The surface this nanobody covers is made of one face of a helix, the loop that follows it, a second loop with exposed hydrophobic side chains, and the start of the target's chain. The target is a YqgF/RNase H-like domain-containing protein from Saganbacteria, and the sequence may be just one domain of it.

Target sequence: MNILAVDPGTEKCGLAVLSDALKVLDKKIVDPDVLTREIISFASRYAVSKIVIGEGTGSKFIKKELSLVELPVDVVFIPEAFSTLDARKRYYNDNPPKLFFRILPVSLLVPPCPIDDYAAVVLGERYLKFSD

Starting nanobody: QVQLVETGGGLVQAGGSLRLSCAASGNISSDSTMGWYRQAPGKQRELVAAISSEGTKSYADSVQGRFTISRDNAKNAVYLQMNSLTPEDTAVYFCNAWSLPDESGLPVETYWGQGTQVTVSS

The two are predicted to dock like this:
């Protein structure tokens, strides 16, 4: 079973496709104005069975747009119960800091790029870990 | 316009195998996703397996390792090989296809077959 996790933001949105074995198959950062199209494209490309969307300030618009599309894919909205630090930790797990900076705690590190895609990864991992 | 026609259902003993086939009787988008859903009496319709136009597959946990989905894009056909069947696999199996909207279109086009009965006797 593959899922699509969505972190809908007002400036940037994160997309991540995960298998039920918690493997990240793909991830992407997109602008909000193309979010619905990208959700549909990723859902089709990876044959996802469920779309998991974080509830937040950006989620009201996508909730409305997806209700109009009539996808045969289940859509669920879940609370975002993680911090910016959680996404940063996940980023640095994949992208270890250079040796000199490894002595610093993650809370003091600043990623050199947006990490909205890693926020979507964390959302998807939490859903799969706590769903039956 | 587009009609999905399932074949290959029937009665089989537990431990047996069946192969379901589904073909589109019209043109579907080359980037469509195809799949199989099933519904047992008194239960909700559930995903069994799905396959993207590029061949990415997804399976329900209950069928993983026993069922295999495949497709023939030239024929707009999708297949479900079902092995090691149990009575819990008894259901009506529906073929499904859905297409991405084009750049200017918003509605996803979704198609369902009429279903084929699969009955697994103990």
């Amino acid at each position: 079973m593959n899922i699509l996790a969505v972190d809908p933001g007002t400036e940037k949105c994160g997309l991540a496709v995960l298998s039920d074995a918690l493997k990240v198959l793909d991830k992407k950062i997109v602008d909000p104005d193309v979010l619905t199209r990208e959700i549909i494209s990723f859902a089709s490309r990876y044959a996802v069975s469920k779309i998991v969307i974080g509830e937040g300030t950006g989620s009201k618009f996508i909730k409305k747009e997806l209700s109009l599309v009539e996808l045969p894919v289940d859509v669920v909205f879940i609370p975002e119960a993680f911090s910016t630090l959680d996404a940063r930790k996940r980023y640095y797990n994949d992208n270890p800091p250079k040796l000199f900076f490894r002595i610093l705690p993650v809370s003091l590190l600043v990623p050199p790029c947006p990490i909205d895609d890693y926020a979507a990864v964390v959302l998807g991992e939490r859903y799969l870990k706590f769903s039956d | 316009q587009v009609q999905l026609v399932e074949t290959g259902g029937g009665l089989v003993q537990a431990g047996g195998s069946l192969r379901l086939s589904c073909a589109a009787s019209g043109n579907i988008s080359s980037d469509s996703t195809m799949g199989w859903y099933r519904q047992a009496p008194g239960k909700q319709r559930e995903l069994v397996a799905a396959i993207s136009s590029e061949g990415t597959k997804s399976y329900a946990d209950s069928v993983q390792g026993r069922f295999t989905i495949s497709r023939d894009n030239a024929k707009n056909a999708v297949y479900l090989q079902m092995n090691s069947l149990t009575p819990e696999d008894t259901a009506v199996y529906f073929c499904n296809a859905w297409s991405l909207p084009d750049e200017s279109g918003l509605p996803v086009e979704t198609y369902w077959g009429q279903g084929t009965q699969v009955t697994v006797s103990s």

All structures and binding effects described here are computed, not measured. Numbering runs sequentially along each chain, without an antibody numbering scheme. Each variant carries one or more swaps in the binder and is compared with the working design, the best one so far.

What does Asn96His, at the base of CDR3, do to the starting nanobody?

Prediction: A large loss. Asn96 only grazes the target's Pro72, yet with histidine there the complex cannot be modelled reliably. So light a contact hardly explains this, though the ring may be too bulky for the site.

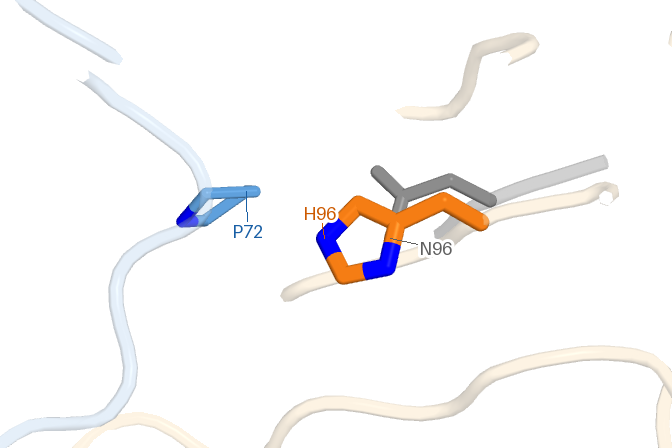
Asn96His near the target's Pro72, with the old side chain in gray, the new one in orange and target residues in blue. In every panel, a dashed line is a polar contact in that particular model; the discussion ignores those that don't recur across predictions.

How does a variant with Ile51Val and Ser52Thr in CDR2 and Trp98Tyr in CDR3 fare?

Prediction: It comes out far behind, with no dependable binding position. Ile51 only brushes the target's Ala47, but Ser52 hydrogen-bonds to the backbone of Arg45, and Trp98 lies across Ala43, Ser44, Leu71, Pro72 and Val73. Tyrosine may cover that patch less fully, and threonine's extra methyl may crowd the hydrogen bond, but the effects cannot be separated.

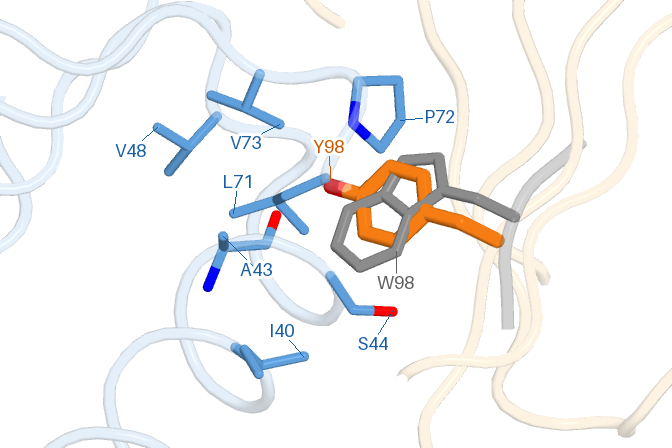
Trp98Tyr among the target's Ala43, Ser44, Leu71, Pro72 and Val73.

What happens with Ser58Asp, in CDR2?

Prediction: The loss is large. Ser58 hydrogen-bonds to the backbone of the target's Asn2 and rests against Ala47, whereas the aspartate variant has no trustworthy placement. A negative charge is probably costly to bury here, and a carboxylate cannot donate a hydrogen bond.

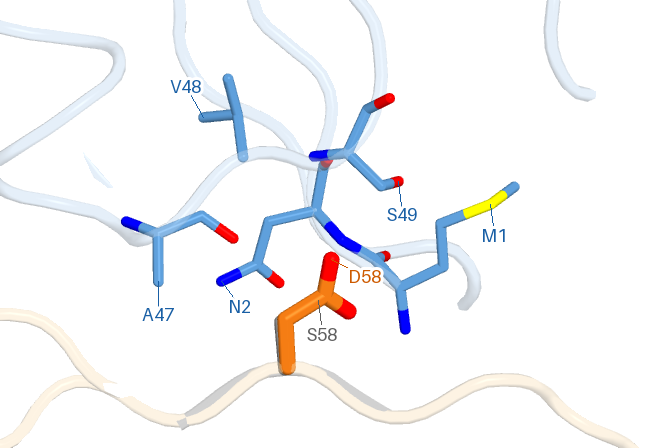
Ser58Asp, overlaid on the earlier design's pose, beside the target's Met1, Asn2 and Ala47.

Where does Ser52Tyr in CDR2, together with Ser99Val and Thr110Val in CDR3, leave the design?

Prediction: Far behind, with its position on the target uncertain. Ser99 has no lasting contact, and Thr110 leans on the target's Pro72. Ser52 sits close against Arg45, so a large ring there is a plausible cause, although the other swaps may contribute.

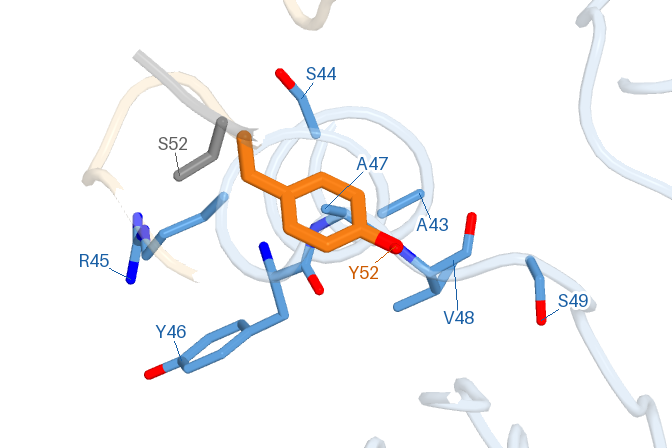
Ser52Tyr, overlaid on the earlier design's pose, near the target's Ser44, Arg45 and Tyr46.

What comes of Asp31Thr in CDR1 with Ala50Arg and Thr56Ile in CDR2?

Prediction: No real change, so the starting nanobody stays in place. Arg50 turns a faint contact with the target's Ala47 into a firm one and hydrogen-bonds to the backbone of Val48 and Pro72. Position 31 loses its backbone hydrogen bond to Ser44, while Ile56 meets Tyr46 as threonine did. Gains and costs may cancel.

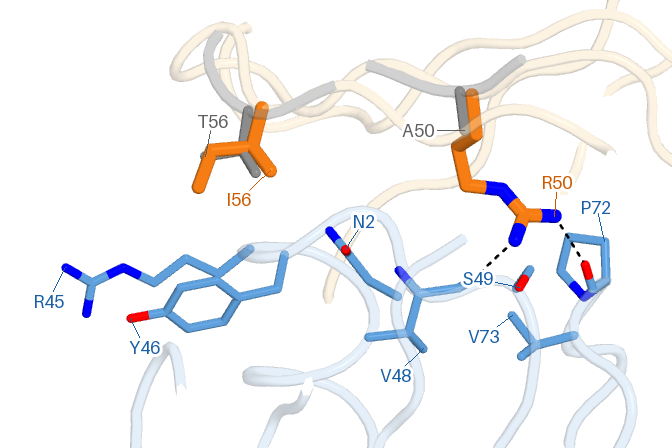
Thr56Ile and Ala50Arg with the target's Tyr46, Val48 and Pro72.

What is the effect of Pro101Tyr, in CDR3?

Prediction: The variant comes out level and is not kept. Neither proline nor tyrosine holds a contact with the target, so the aromatic ring appears to find no partner.

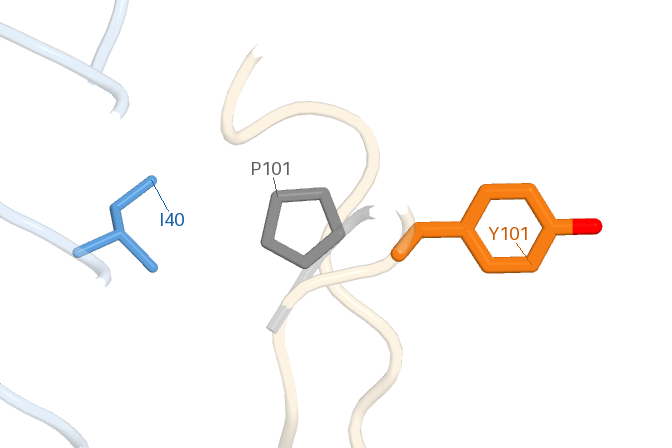
Pro101Tyr and the target's Ile40.

How do Trp98Asp and Val108Ile, both in CDR3, compare with the working design?

Prediction: They bring a heavy loss, and no credible complex emerges. Trp98 and Val108 cover neighbouring parts of a largely hydrophobic patch, with Val108 against the target's Ile40, Val69 and Leu71. Putting a small, charged aspartate on this patch is the likelier problem, though Ile108 is not tested alone.

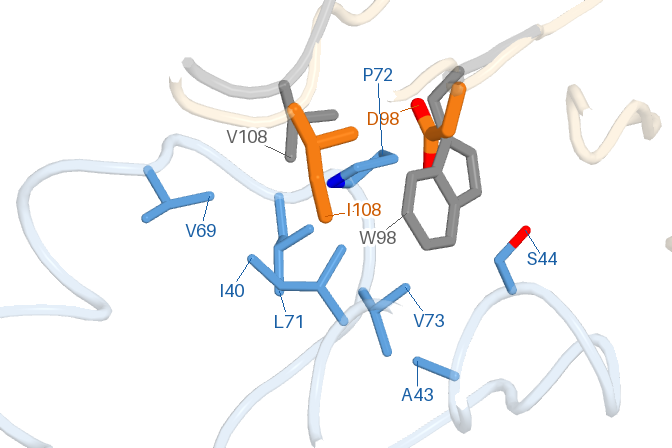
Trp98Asp and Val108Ile, overlaid on the earlier design's pose, with the target's Ile40, Val69, Leu71 and Pro72.

What follows from pairing Thr56Ile with Ser58Asn in CDR2?

Prediction: A clear gain, and this becomes the working design. Ile56 keeps the contact with the target's Tyr46. Asn58 retains serine's hydrogen bond to the Asn2 backbone, adds one to the Ala47 backbone, and fits against Met1 as well. Elsewhere, the binder's Glu54 forms a salt bridge with Arg45, while Asp31 loses its bond to Ser44.

Asparagine is about the size of aspartate, but it is neutral and can both donate and accept hydrogen bonds, which may explain their different outcomes at position 58. Credit for the gain still belongs to the pair of swaps.

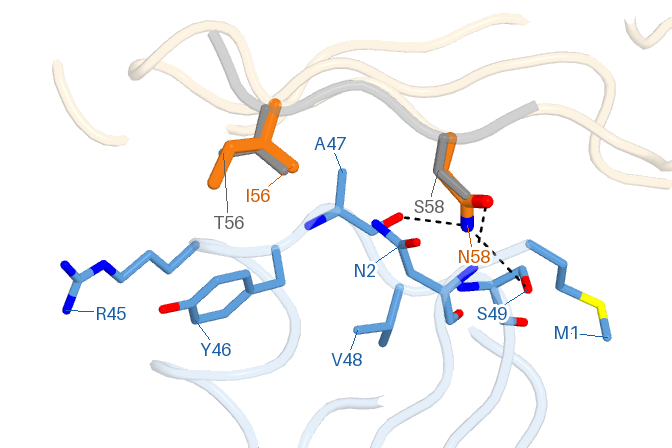
Ser58Asn and Thr56Ile with the target's Met1, Asn2, Tyr46 and Ala47.

What does Pro101Val, in CDR3, do to this design?

Prediction: It comes out plainly ahead and is carried forward. Valine, like proline, has no persistent target contact, but the binder's Thr110 now settles against the target's Glu70. The benefit may be indirect, through the shape of the loop. Removing proline may not be the whole reason, since tyrosine made no difference in the earlier design.

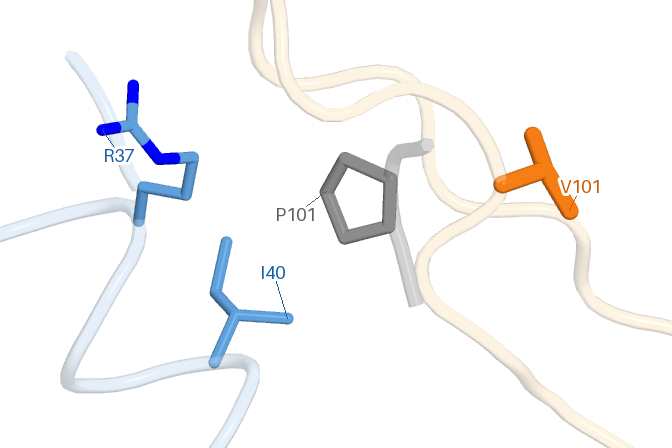
Pro101Val with the target's Arg37 and Ile40.

How does Ser104Arg, further along CDR3, turn out?

Prediction: Essentially unchanged, and the swap is set aside. Neither side chain engages the target consistently, so the added charge presumably faces solvent.

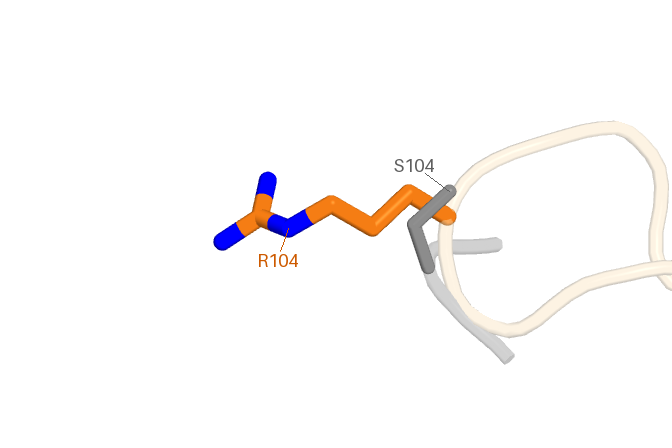
Ser104Arg, with no target residue close enough to be drawn.

What if Ser104Arg is combined with Pro107Leu and Thr110Asn, all in CDR3?

Prediction: This is a clear gain, and all three swaps enter the working design. Positions 104 and 107 have no stable target contact before or after. Asn110 keeps threonine's hydrogen bond to the backbone of the target's Glu70 but rests less closely against that residue. These contacts do not explain the gain. Since Ser104Arg alone was neutral, the other swaps or the combination probably account for it.

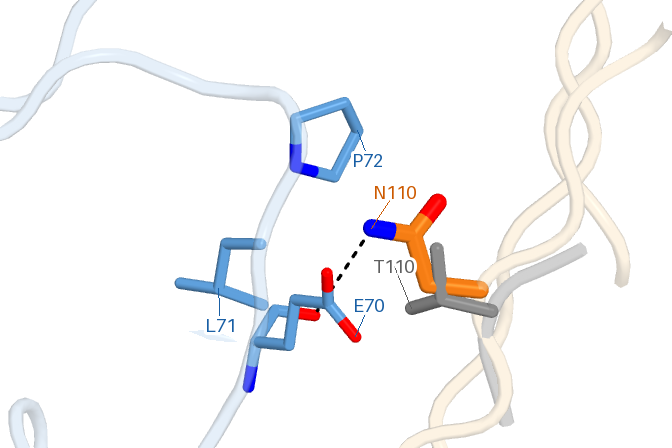
Thr110Asn beside the target's Glu70, Leu71 and Pro72.

What results from Thr33Ser in CDR1 with Ile56Glu and Lys57Pro in CDR2?

Prediction: The variant falls far behind. Ser33 touches the target's Ser44 and Ala47 but lacks threonine's hydrogen bonds to Ser44. Glu56 leaves Tyr46 and only skims Asn2, Leu25 and Ala47, while position 57 stays in faint contact with Asn2.

The binder's Ser52 shifts from Arg45 to Tyr46, losing its hydrogen bond, and the Glu54 salt bridge breaks. Leu100 gains a contact with Ser41, which seems poor compensation for a loosened hold on the end of the helix. No single swap can be blamed.

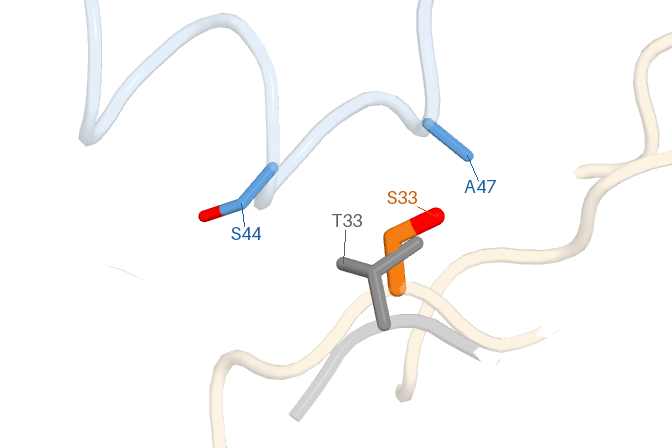
Thr33Ser with the target's Ser44 and Ala47.

How do Asp31Tyr in CDR1, Ser52Gln in CDR2 and Trp98Leu in CDR3 fare together?

Prediction: The loss is large, and the binding position becomes unreliable. Asp31 by now only grazes the target's Ser44, but Ser52 bonds to the Arg45 backbone and Trp98 reaches from Ile40 to Val73. Leucine is hydrophobic but lacks tryptophan's broad face, and glutamine is much longer than serine. Either mismatch could matter.

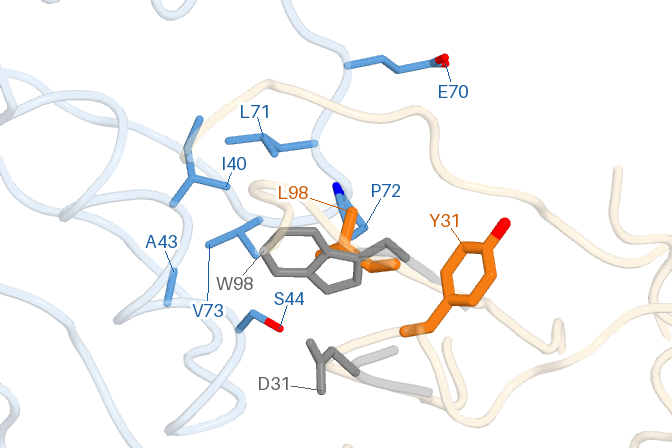
Trp98Leu and Asp31Tyr, overlaid on the earlier design's pose, with the target's Ile40, Ser44, Leu71 and Pro72.

What about Thr33Glu in CDR1 with Trp98Asp and Glu103Ile in CDR3?

Prediction: This variant ends up far behind, without a convincing placement. Each swap removes an interacting side chain: Thr33 hydrogen-bonds to the target's Ser44, Trp98 covers the hydrophobic patch, and Glu103 forms a salt bridge with Arg37. Their shares in the loss are unknown.

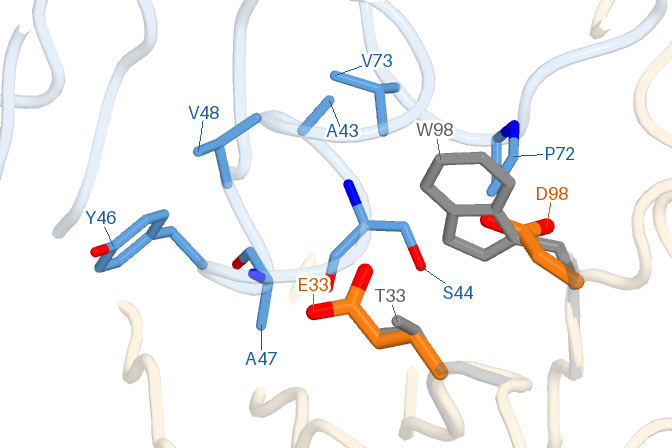
Trp98Asp and Thr33Glu, overlaid on the earlier design's pose, near the target's Ser44, Ala47, Pro72 and Val73.

What does Asn110Trp, in CDR3, bring?

Prediction: A steep loss. Tryptophan lies against the target's Glu70 and hydrogen-bonds to it, but asparagine's bond to that residue's backbone disappears. The binder's framework residue Tyr37 also stops packing against Pro72. The bulky ring may unseat the target's loop, costing more than its own contacts return.

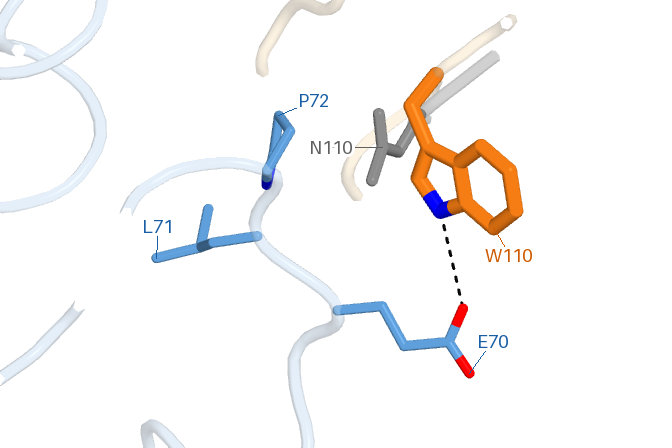
Asn110Trp beside the target's Glu70, Leu71 and Pro72.

What happens with Leu100Pro, in CDR3?

Prediction: It comes out about even and is not adopted. Proline keeps leucine's contact with the target's Ile40 and adds Ser44. However, the binder's Trp98 loses touch with Ile40 and Leu106 with Arg37, which suggests an even trade.

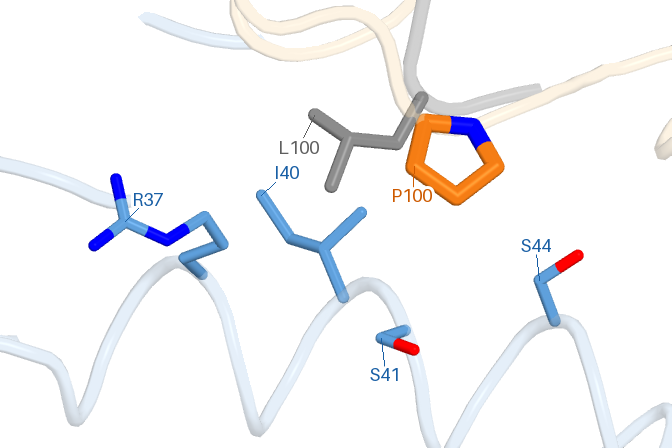
Leu100Pro with the target's Arg37, Ile40, Ser41 and Ser44.

The best design overall carries Thr56Ile, Ser58Asn, Pro101Val, Ser104Arg, Pro107Leu and Thr110Asn. It comes out far ahead of the starting nanobody in the prediction, and its interface is modelled with confidence.

Final nanobody: QVQLVETGGGLVQAGGSLRLSCAASGNISSDSTMGWYRQAPGKQRELVAAISSEGIKNYADSVQGRFTISRDNAKNAVYLQMNSLTPEDTAVYFCNAWSLVDERGLLVENYWGQGTQVTVSS

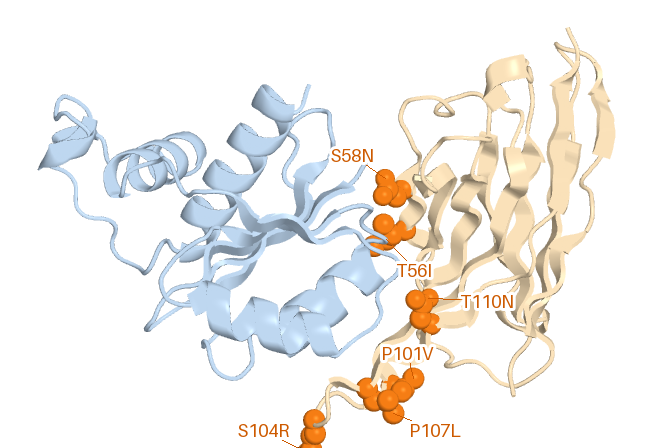
The whole final complex, with the target in pale blue, the binder in pale orange and the side chains that differ from the start as orange spheres.

Against this target, the predictions favor broad hydrophobic cover over Ile40, Ala43 and the loop from Val69 to Val73. The binder's Trp98 is central, flanked by Leu100 and Val108, while the framework's Tyr37 and Trp112 meet the target's Pro72. Every variant replacing Trp98 shows a large predicted loss, though each also carries other swaps.

Around that patch, the predictions favor compact, neutral hydrogen-bonding side chains: the binder's Thr33 at the target's Ser44, Ser52 at Arg45, Asn58 at Asn2 and Ala47, and Asn110 at Glu70. The best design also sets Ile56 against the target's Tyr46, and pairs Glu54 and Glu103 with its Arg45 and Arg37. CDR3 positions without direct contacts, such as 101, can still improve predicted binding.

The predictions argue most directly against histidine at binder position 96, a negative charge at 58 and tryptophan at 110. On the weaker evidence of combined swaps, they also discourage enlarging Ser52, shrinking Trp98, or placing acidic side chains at 33 and 56.